The starting design is a 92-residue minibinder that lays its second helix across a mostly helical patch of orotidine 5'-phosphate decarboxylase from Helicobacter pylori. All structures and binding effects described here are computed, not measured.

Target sequence: MQLCVALDLEKKEDNLSLLQELKGLDLWAKVGLRSFIRDGATFLDEIRKIDGNFKIFLDLKLYDIPYTMANAALECAKLDIDMLTVHLSSAKSALTILMQRLNALKKRPLIMGVSALTSFSEEEFLMVYNAPLKTQAITLSAIGKESGIDGVVCSVFESLAIKEALGKGFLTLTPGIRLDKNDKEDQERVANAKEAKQNLSDFIVVGRPIYQAKEPREVVLELLKDC

Starting design: GRERYRRLVKEINAGLKQYPPNSLASFVILLYYYFQLKKYVPEGVREEIDKLLEERRNASEEEKKEKMKELSAVMQKQFEKMYEEVKREEAQ

Co-folded model of the target and the binder:
Amino acid sequence: MQLCVALDLEKKEDNLSLLQELKGLDLWAKVGLRSFIRDGATFLDEIRKIDGNFKIFLDLKLYDIPYTMANAALECAKLDIDMLTVHLSSAKSALTILMQRLNALKKRPLIMGVSALTSFSEEEFLMVYNAPLKTQAITLSAIGKESGIDGVVCSVFESLAIKEALGKGFLTLTPGIRLDKNDKEDQERVANAKEAKQNLSDFIVVGRPIYQAKEPREVVLELLKDC
Amino acid sequence: GRERYRRLVKEINAGLKQYPPNSLASFVILLYYYFQLKKYVPEGVREEIDKLLEERRNASEEEKKEKMKELSAVMQKQFEKMYEEVKREEAQ
């Protein structure tokens, strides 16, 4: 299991200062829409200058018509990134075309499928997609597997079922990791890193617990003990 | 609790209606709920499912499809019994 650190701070310099504190650690730097729109591809070069062993997860959640999405993914591959997100709602045909184009390269990023945004309520999701929210990542993972992508973003509690059905080689990336377990009993239950590993997660994503900590390096070192 | 159990059992039925029976999507749904409800599944049925899962992990790709159908049938039968029980309880 590997750790992705979310670079969600408002200023580029604050994200780079965070990474400076994490220098020498075995981690992925997750660059989302905010950082990529603001700072562009040069930010990726600045990350590599801090530590050339940091892996780059470009979390753009590409979603477009097949030709456009495949070309956008190819442009992302030119940035020498290690992981890229695409929407599973693009369906099998678009994802298959994207993967055919990327597999023709000598080197490509891992392609991870995303489903519903975690901000959706059940009611909002039903209105937008006319489908139950609670099973979306599970059911769309089958489309991802059949399309030849490397894995999916899911909850920790979905990871084991996805692994059992689709094979242990099909990757799972699990966001929303807490340092301590919440005492809530619902489907939005938050897991810790130990639970993620027990559910065969390949990647965990941690944001606020790291960048809001007094000692971010100590938090990451504790998380890496469970990896 | 008992309310979470009834909710999850109803979710299985709703989730499966949207997909072909014996499809890969249906199978992932059944496995997810099996892992959530495992302690409510009778020990003999759990042992059967867990044995078939282990056999499937070690099977050829063609045999994996046959094991998927067999597993889906066992899980669907068990969840149908649980659903009928929940329906009877709510009819009181």
């Amino acid at each position: 299991m590997q750790l992705c650190v979310a670079l969600d701070l408002e200023k580029k310099e604050d994200n780079l200062s965070l990474l400076q504190e994490l220098k020498g650690l075995d981690l992925w730097a997750k660059v989302g829409l905010r950082s990529f729109i603001r700072d562009g591809a040069t930010f990726l070069d600045e990350i590599r200058k801090i530590d050339g062993n940091f892996k780059i997860f470009l979390d753009l959640k590409l979603y477009d018509i097949p030709y456009t999405m495949a070309n956008a993914a190819l442009e992302c591959a030119k940035l020498d990134i290690d992981m890229l997100t695409v929407h599973l709602s693009s369906a099998k045909s678009a994802l298959t075309i994207l993967m055919q184009r990327l597999n023709a390269l000598k080197k490509r990023p891992l392609i991870m499928g995303v489903s519903a945004l975690t901000s959706f309520s059940e009611e909002e999701f039903l209105m937008v997609y006319n489908a139950p929210l609670k099973t979306q990542a599970i059911t769309l993972s089958a489309i991802g597997k059949e399309s030849g992508i490397d894995g999916v973003v899911c909850s920790v509690f979905e990871s084991l079922a996805i692994k059992e059905a689709l094979g242990k080689g099909f990757l799972t990336l699990t966001p929303g990791i807490r340092l301590d377990k919440n005492d809530k009993e619902d489907q939005e239950r938050v897991a810790n890193a130990k639970e993620a590993k027990q559910n065969l997660s390949d990647f965990i994503v941690v944001g606020r617990p790291i960048y809001q900590a007094k000692e971010p390096r100590e938090v990451v070192l504790e998380l890496l003990k469970d990896c | 609790g008992r309310e979470r159990y009834r909710r999850l059992v109803k979710e299985i039925n709703a989730g499966l209606k949207q997909y072909p029976p014996n499809s890969l999507a249906s199978f992932v749904i059944l496995l997810y709920y099996y892992f959530q409800l495992k302690k409510y599944v009778p020990e003999g049925v759990r042992e059967e499912i867990d044995k078939l899962l282990e056999e499937r992990r070690n099977a050829s790709e063609e045999e994996k499809k046959e094991k998927m159908k067999e597993l889906s049938a066992v899980m669907q039968k068990q969840f149908e019994k649980m659903y009928e029980e929940v329906k009877r309880e709510e009819a009181q």

On the binder's second helix, Val28 nestles against the target's Ile138, Ile162 and Ala165, while Tyr32 meets Ile138, Phe157 and Glu158. The flanking helices add salt bridges, from Glu11 to the target's Lys134 and from Arg57 to its Glu164. Throughout, residues numbered above 100 are the target's and the rest are the binder's.

## Mutant 1

Will R7A+Y33F+R56Y let the binder engage the target more strongly? No, it is predicted to bind slightly less strongly than the start.

Ala7 removes a positive charge near the target's Lys134, and Phe33 still touches Thr135. Arg56 hydrogen-bonds to the backbone of Glu164 and Ala165, whereas Tyr56 bonds to and rests on Ala165 alone. No one swap can be blamed, and the start stays.

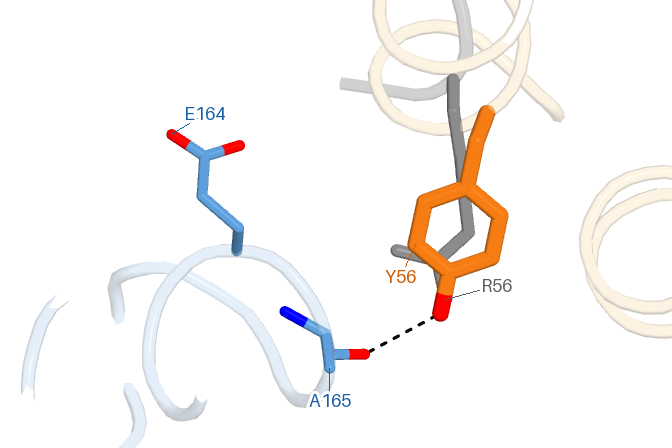
R56Y beside Glu164 and Ala165, with the old side chain gray, the new one orange and target residues blue. Only one of the repeated predictions is pictured each time, with dashes for its possible hydrogen bonds; the text follows the consensus of the predictions, so the two can differ.

## Mutant 2

Is Q18L+Y32M+L53H a better binder, a worse one or equivalent? A far worse one than the start, by prediction.

This mutant cannot be placed reliably on the target, so its contacts are unknown. Losing the Tyr32 ring from Ile138, Phe157 and Glu158 is a plausible cause, though the swaps near Pro132 and Glu164 may contribute.

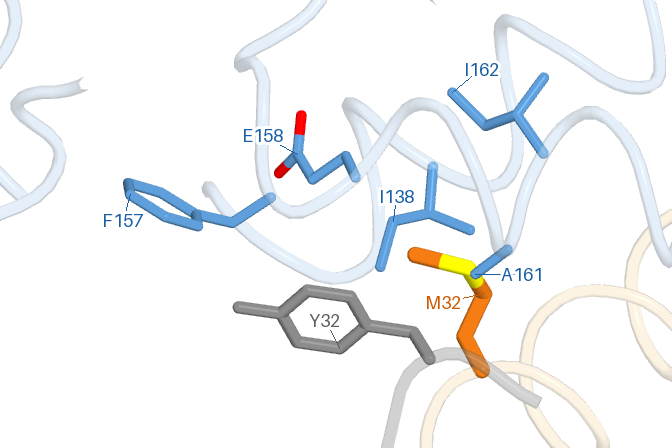
Y32M with the target's Ile138, Phe157 and Glu158.

## Mutant 3

Does L53R show enhanced affinity over the best design so far? No, its predicted affinity is comparable.

Leu53, on the third helix, only grazes the target's Glu164, while arginine forms a salt bridge with it. Arg57 already pairs with that glutamate and Phe35 loses contact with it, which may explain the lack of gain.

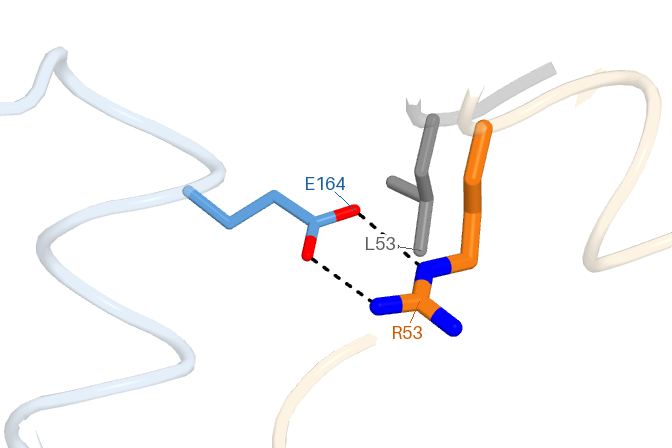
L53R next to the target's Glu164.

## Mutant 4

How does V28L+L53H+R57N change binding? It erodes predicted binding severely.

Leu28 keeps valine's contacts and also reaches the target's Ala142 and Leu166. His53 and Asn57 both hydrogen-bond to Glu164, but the Arg57 salt bridge is gone, and Tyr32 leaves Phe157. Neutral partners may be a poor substitute for a charged one, although the swaps are not separated here.

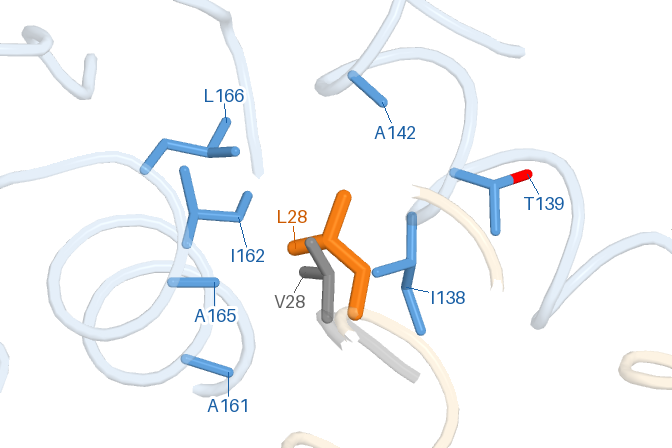
V28L among the target's Ile138, Ala142, Ile162, Ala165 and Leu166.

## Mutant 5

Does L24M+R56Y+R57Y compromise binding? Yes, modelled binding is badly compromised, and the start remains the best design so far.

Met24 covers the target's Ala142 and Leu166 as leucine does, and Tyr56 keeps only the backbone bond to Ala165. Tyr57 leans on Glu164 and hydrogen-bonds to Lys168 but offers no positive charge. A second large loss without Arg57 suggests that its salt bridge matters.

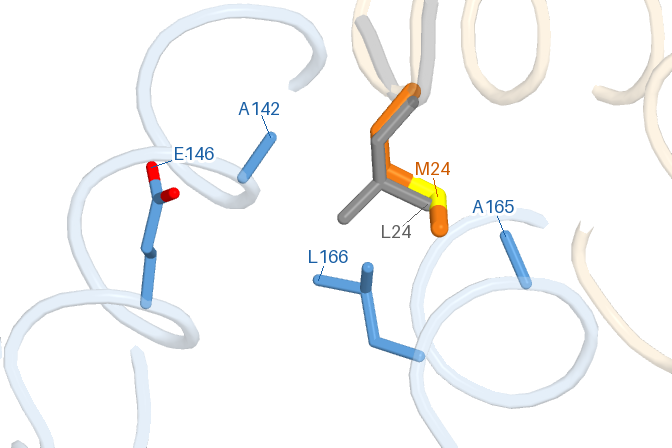
L24M near the target's Ala142, Glu146, Ala165 and Leu166.

## Mutant 6

Is there any reason to worry about R4K+Q18L+E43P? No, it is predicted to leave binding alone, and the start stays.

Neither Lys4 nor Pro43 makes lasting contact with the target, and Leu18 sits on Pro132 as glutamine does. This tolerance makes Q18L an unlikely sole cause of the loss in mutant 2.

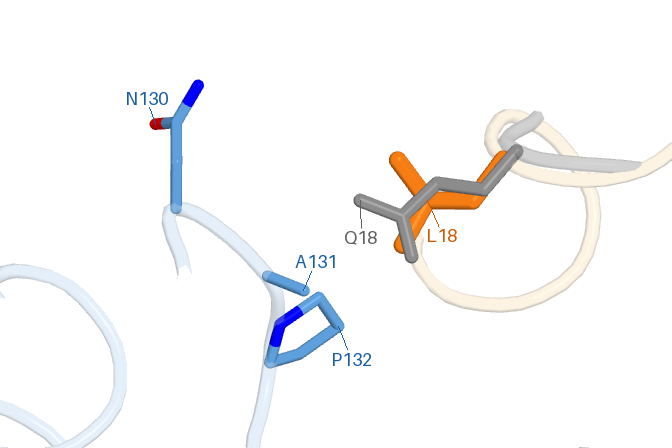
Q18L by the target's Asn130, Ala131 and Pro132.

## Mutant 7

Will A25E+Q36E+R56Y make the binder hold the target more strongly? Yes, slightly more strongly in the prediction, and all three swaps carry forward.

Gln36 only skims the target's Phe157, whereas Glu36 forms a salt bridge with Arg189. Glu25 reaches further than alanine onto Thr139 and Ala142, though it nears the like-charged Glu146. Tyr56 again rests on Ala165. The new charge pair may help, but the credit belongs to the set.

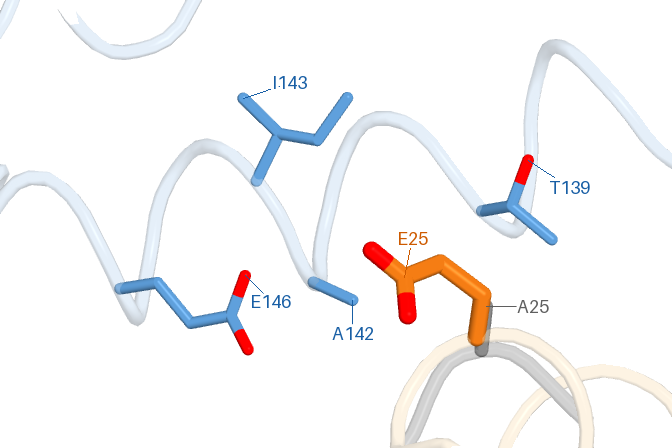
A25E facing the target's Thr139, Ala142 and Glu146.

## Mutant 8

Does F27L make a better, worse or equivalent binder? A better one, as computed, and it becomes the best design so far.

Both side chains lie against the target's Ala165 from the second helix. The smaller leucine may fit there more comfortably, but no new contact explains the gain.

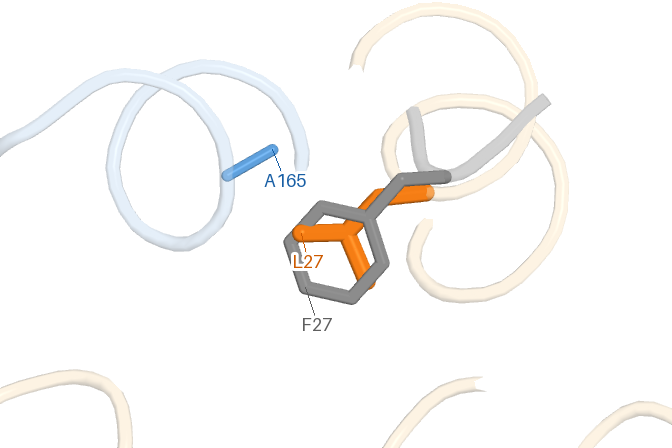
F27L against the target's Ala165.

## Mutant 9

Does A14T enhance affinity over the best design so far? No, computed affinity is comparable, and the swap is dropped.

Ala14, on the first helix, has no stable target contact, and threonine merely brushes Pro132, apparently too lightly to matter.

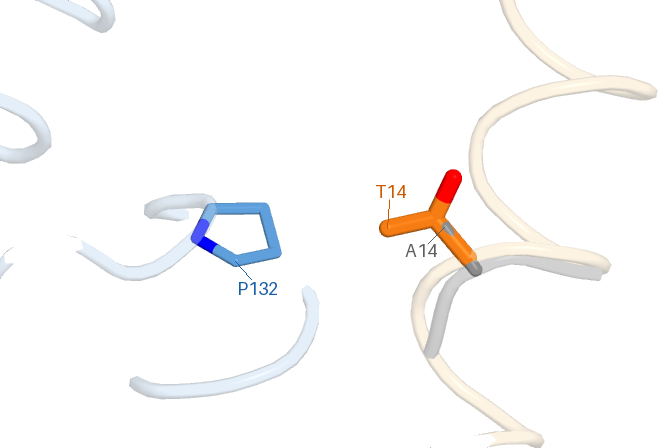
A14T near the target's Pro132.

## Mutant 10

What does Y33T do to binding? It leaves predicted binding as is, so Tyr33 stays.

The short threonine gives up tyrosine's contact with the target's Thr135, while Gly1 and Arg4 pick up Asp186. Either the ring contributes little or these changes offset its loss.

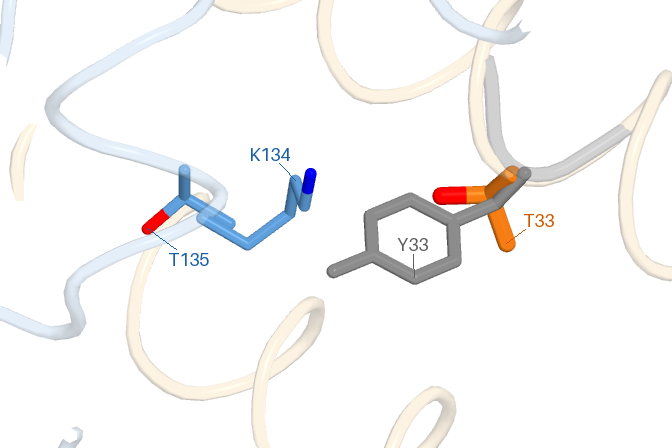
Y33T beside the target's Lys134 and Thr135.

## Mutant 11

Is binding compromised by L24K? No, it is expected to stay intact, though without a gain to carry forward.

Leu24 touches the target's Glu146 and Leu166. Lysine keeps the Leu166 contact, presumably through its hydrocarbon stem, but forms no salt bridge with Glu146.

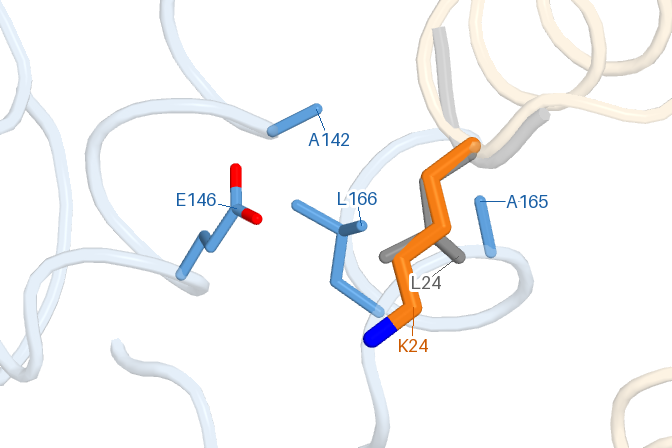
L24K with the target's Glu146 and Leu166.

## Mutant 12

Should G15N+Y19N+L24I be a concern? No, modelled binding hardly moves, and the best design so far stands.

Asn15 gains a hydrogen bond to the target's Thr135, while Asn19 loses tyrosine's bonds to Gln136 and Thr139. Ile24 keeps Leu166 and trades Glu146 for Ala165. Gains and losses may cancel, or each may be small.

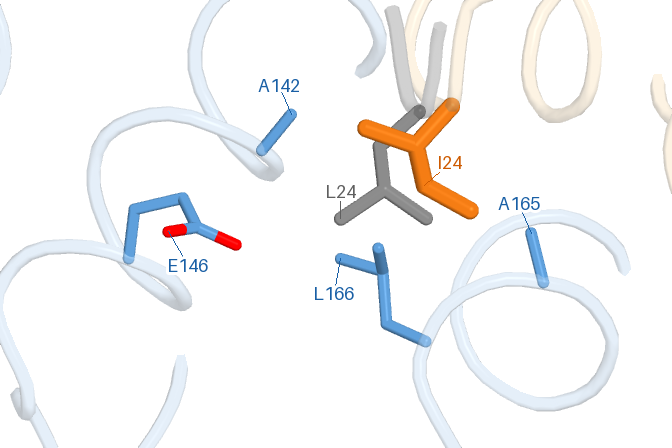
L24I near the target's Glu146, Ala165 and Leu166.

## Mutant 13

Will G15Y+Y19H+Y32M engage the target more strongly? No, far less strongly, by prediction.

Tyr15 settles on the target's Thr135, but His19 loses hold of Gln136 and Thr139. Met32 retains Ile138 and Glu158 and adds Ala161, yet lets go of Lys134 and Phe157. Both mutants carrying Y32M fare badly, suggesting that a flexible chain cannot replace the broad ring, though neither isolates the swap.

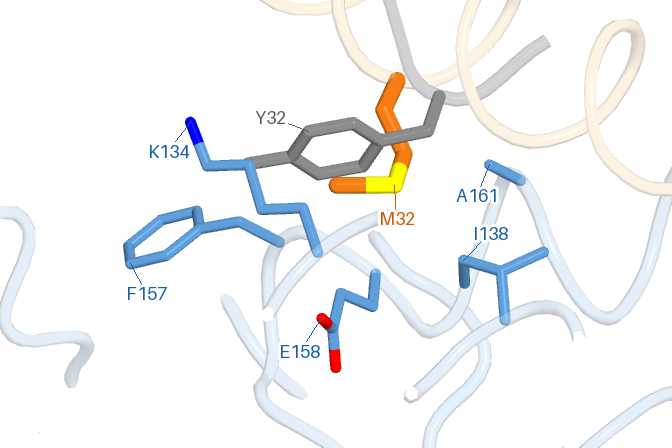
Y32M amid the target's Lys134, Ile138, Phe157, Glu158 and Ala161.

## Mutant 14

Is Q18N+Y19S+V28L better, worse or equivalent? It is a better predicted binder and becomes the best design so far.

Asn18 and Ser19 keep only glancing contact with the target's Pro132 and Thr139, and the Tyr19 hydrogen bonds disappear. Leu28 adds Thr139, Ala142 and Ile162 to valine's Ile138, Ala165 and Leu166. Fuller packing of this largely nonpolar patch is a plausible but unisolated cause. V28L also appears in mutant 4, so that loss probably involves its companion swaps or the different background.

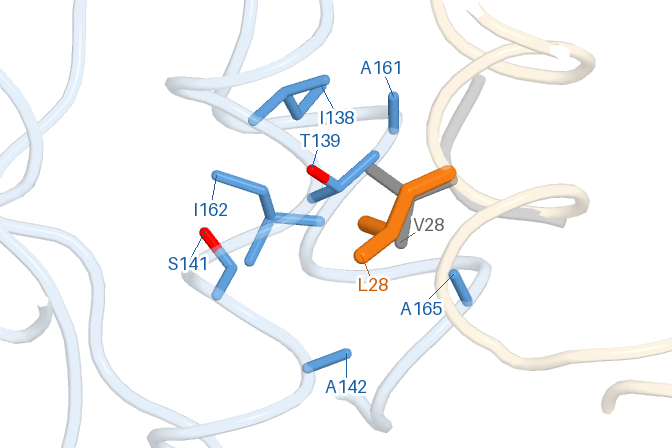
V28L among the target's Ile138, Thr139, Ala142, Ile162 and Ala165.

## Mutant 15

Does R4E show higher affinity than the best design so far? No, the two are predicted to be comparable, and Arg4 stays.

Reversing the charge removes a possible repulsion from the target's Arg189, but Glu4 finds no steady partner. This end of the first helix seems to matter little.

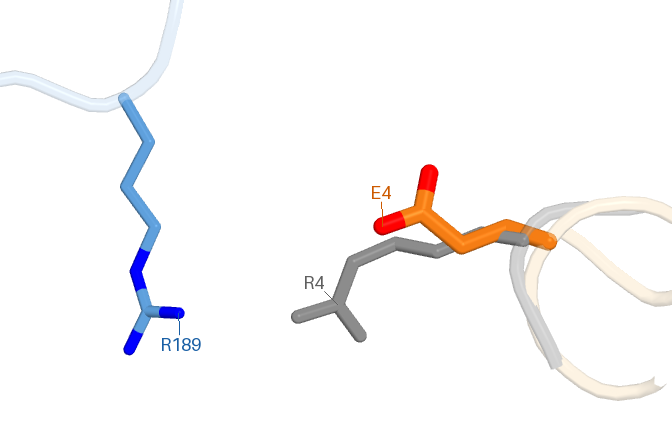
R4E and the target's Arg189.

## Mutant 16

How does G15N alone affect binding? It erodes predicted binding, so Gly15 stays.

Glycine scarcely meets the target's Thr135, while asparagine hydrogen-bonds to it and presses on Lys134. Meanwhile, Ile29 shifts from Thr135 and Thr139 to Ile138, so the new bonds may disturb neighbouring packing. Mutant 12 includes this swap with no net loss, so its cost seems to depend on the surrounding residues.

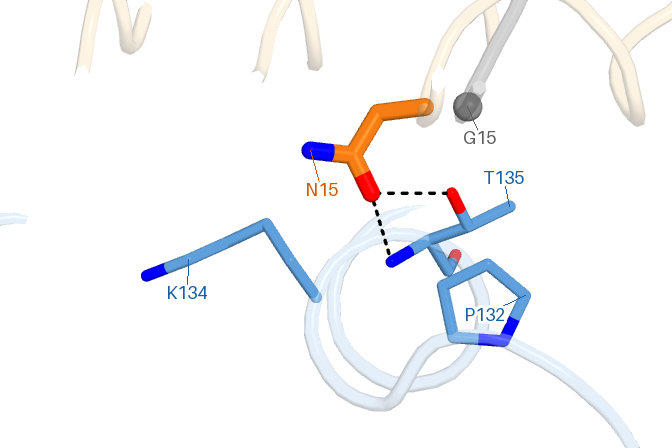
G15N beside the target's Pro132, Lys134 and Thr135.

## What the target wants

The best design overall is mutant 14, which carries Q18N+Y19S+A25E+F27L+V28L+Q36E+R56Y and is predicted to bind far better than the start.

Final design: GRERYRRLVKEINAGLKNSPPNSLESLLILLYYYFELKKYVPEGVREEIDKLLEEYRNASEEEKKEKMKELSAVMQKQFEKMYEEVKREEAQ

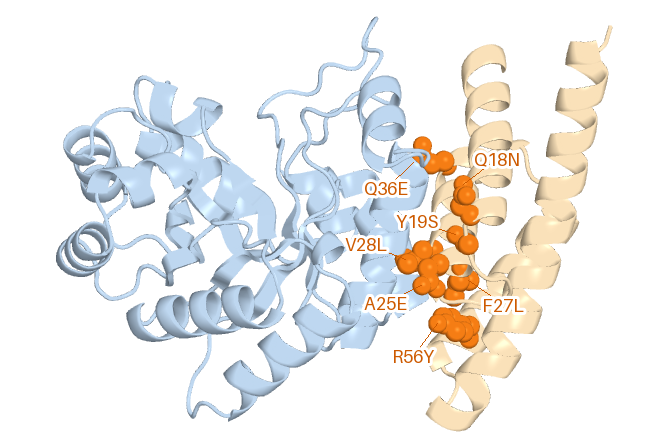
The final complex, with the target pale blue, the binder pale orange and side chains that differ from the start as orange spheres.

The predictions favor a second helix that presents nonpolar side chains to the target's Ile138, Ala142, Ile162, Ala165 and Leu166. Leucine suits position 27, the only gain traced to a single swap, and apparently position 28. Leu31 and Phe35 extend this face over Ala161 and Glu164, and position 32 seems to need a ring that reaches Phe157.

Around that core, the favored design pairs Arg57 with the target's Glu164 and Glu36 with Arg189, while Tyr56 bonds to the backbone of Ala165. Binder positions 4, 14, 24 and 33 tolerate the single swaps tried.

The predictions argue against methionine at 32 and neutral residues at 57, though that evidence comes from combined swaps. In the final design they also favor glycine over asparagine at 15, despite the hydrogen bonds asparagine adds.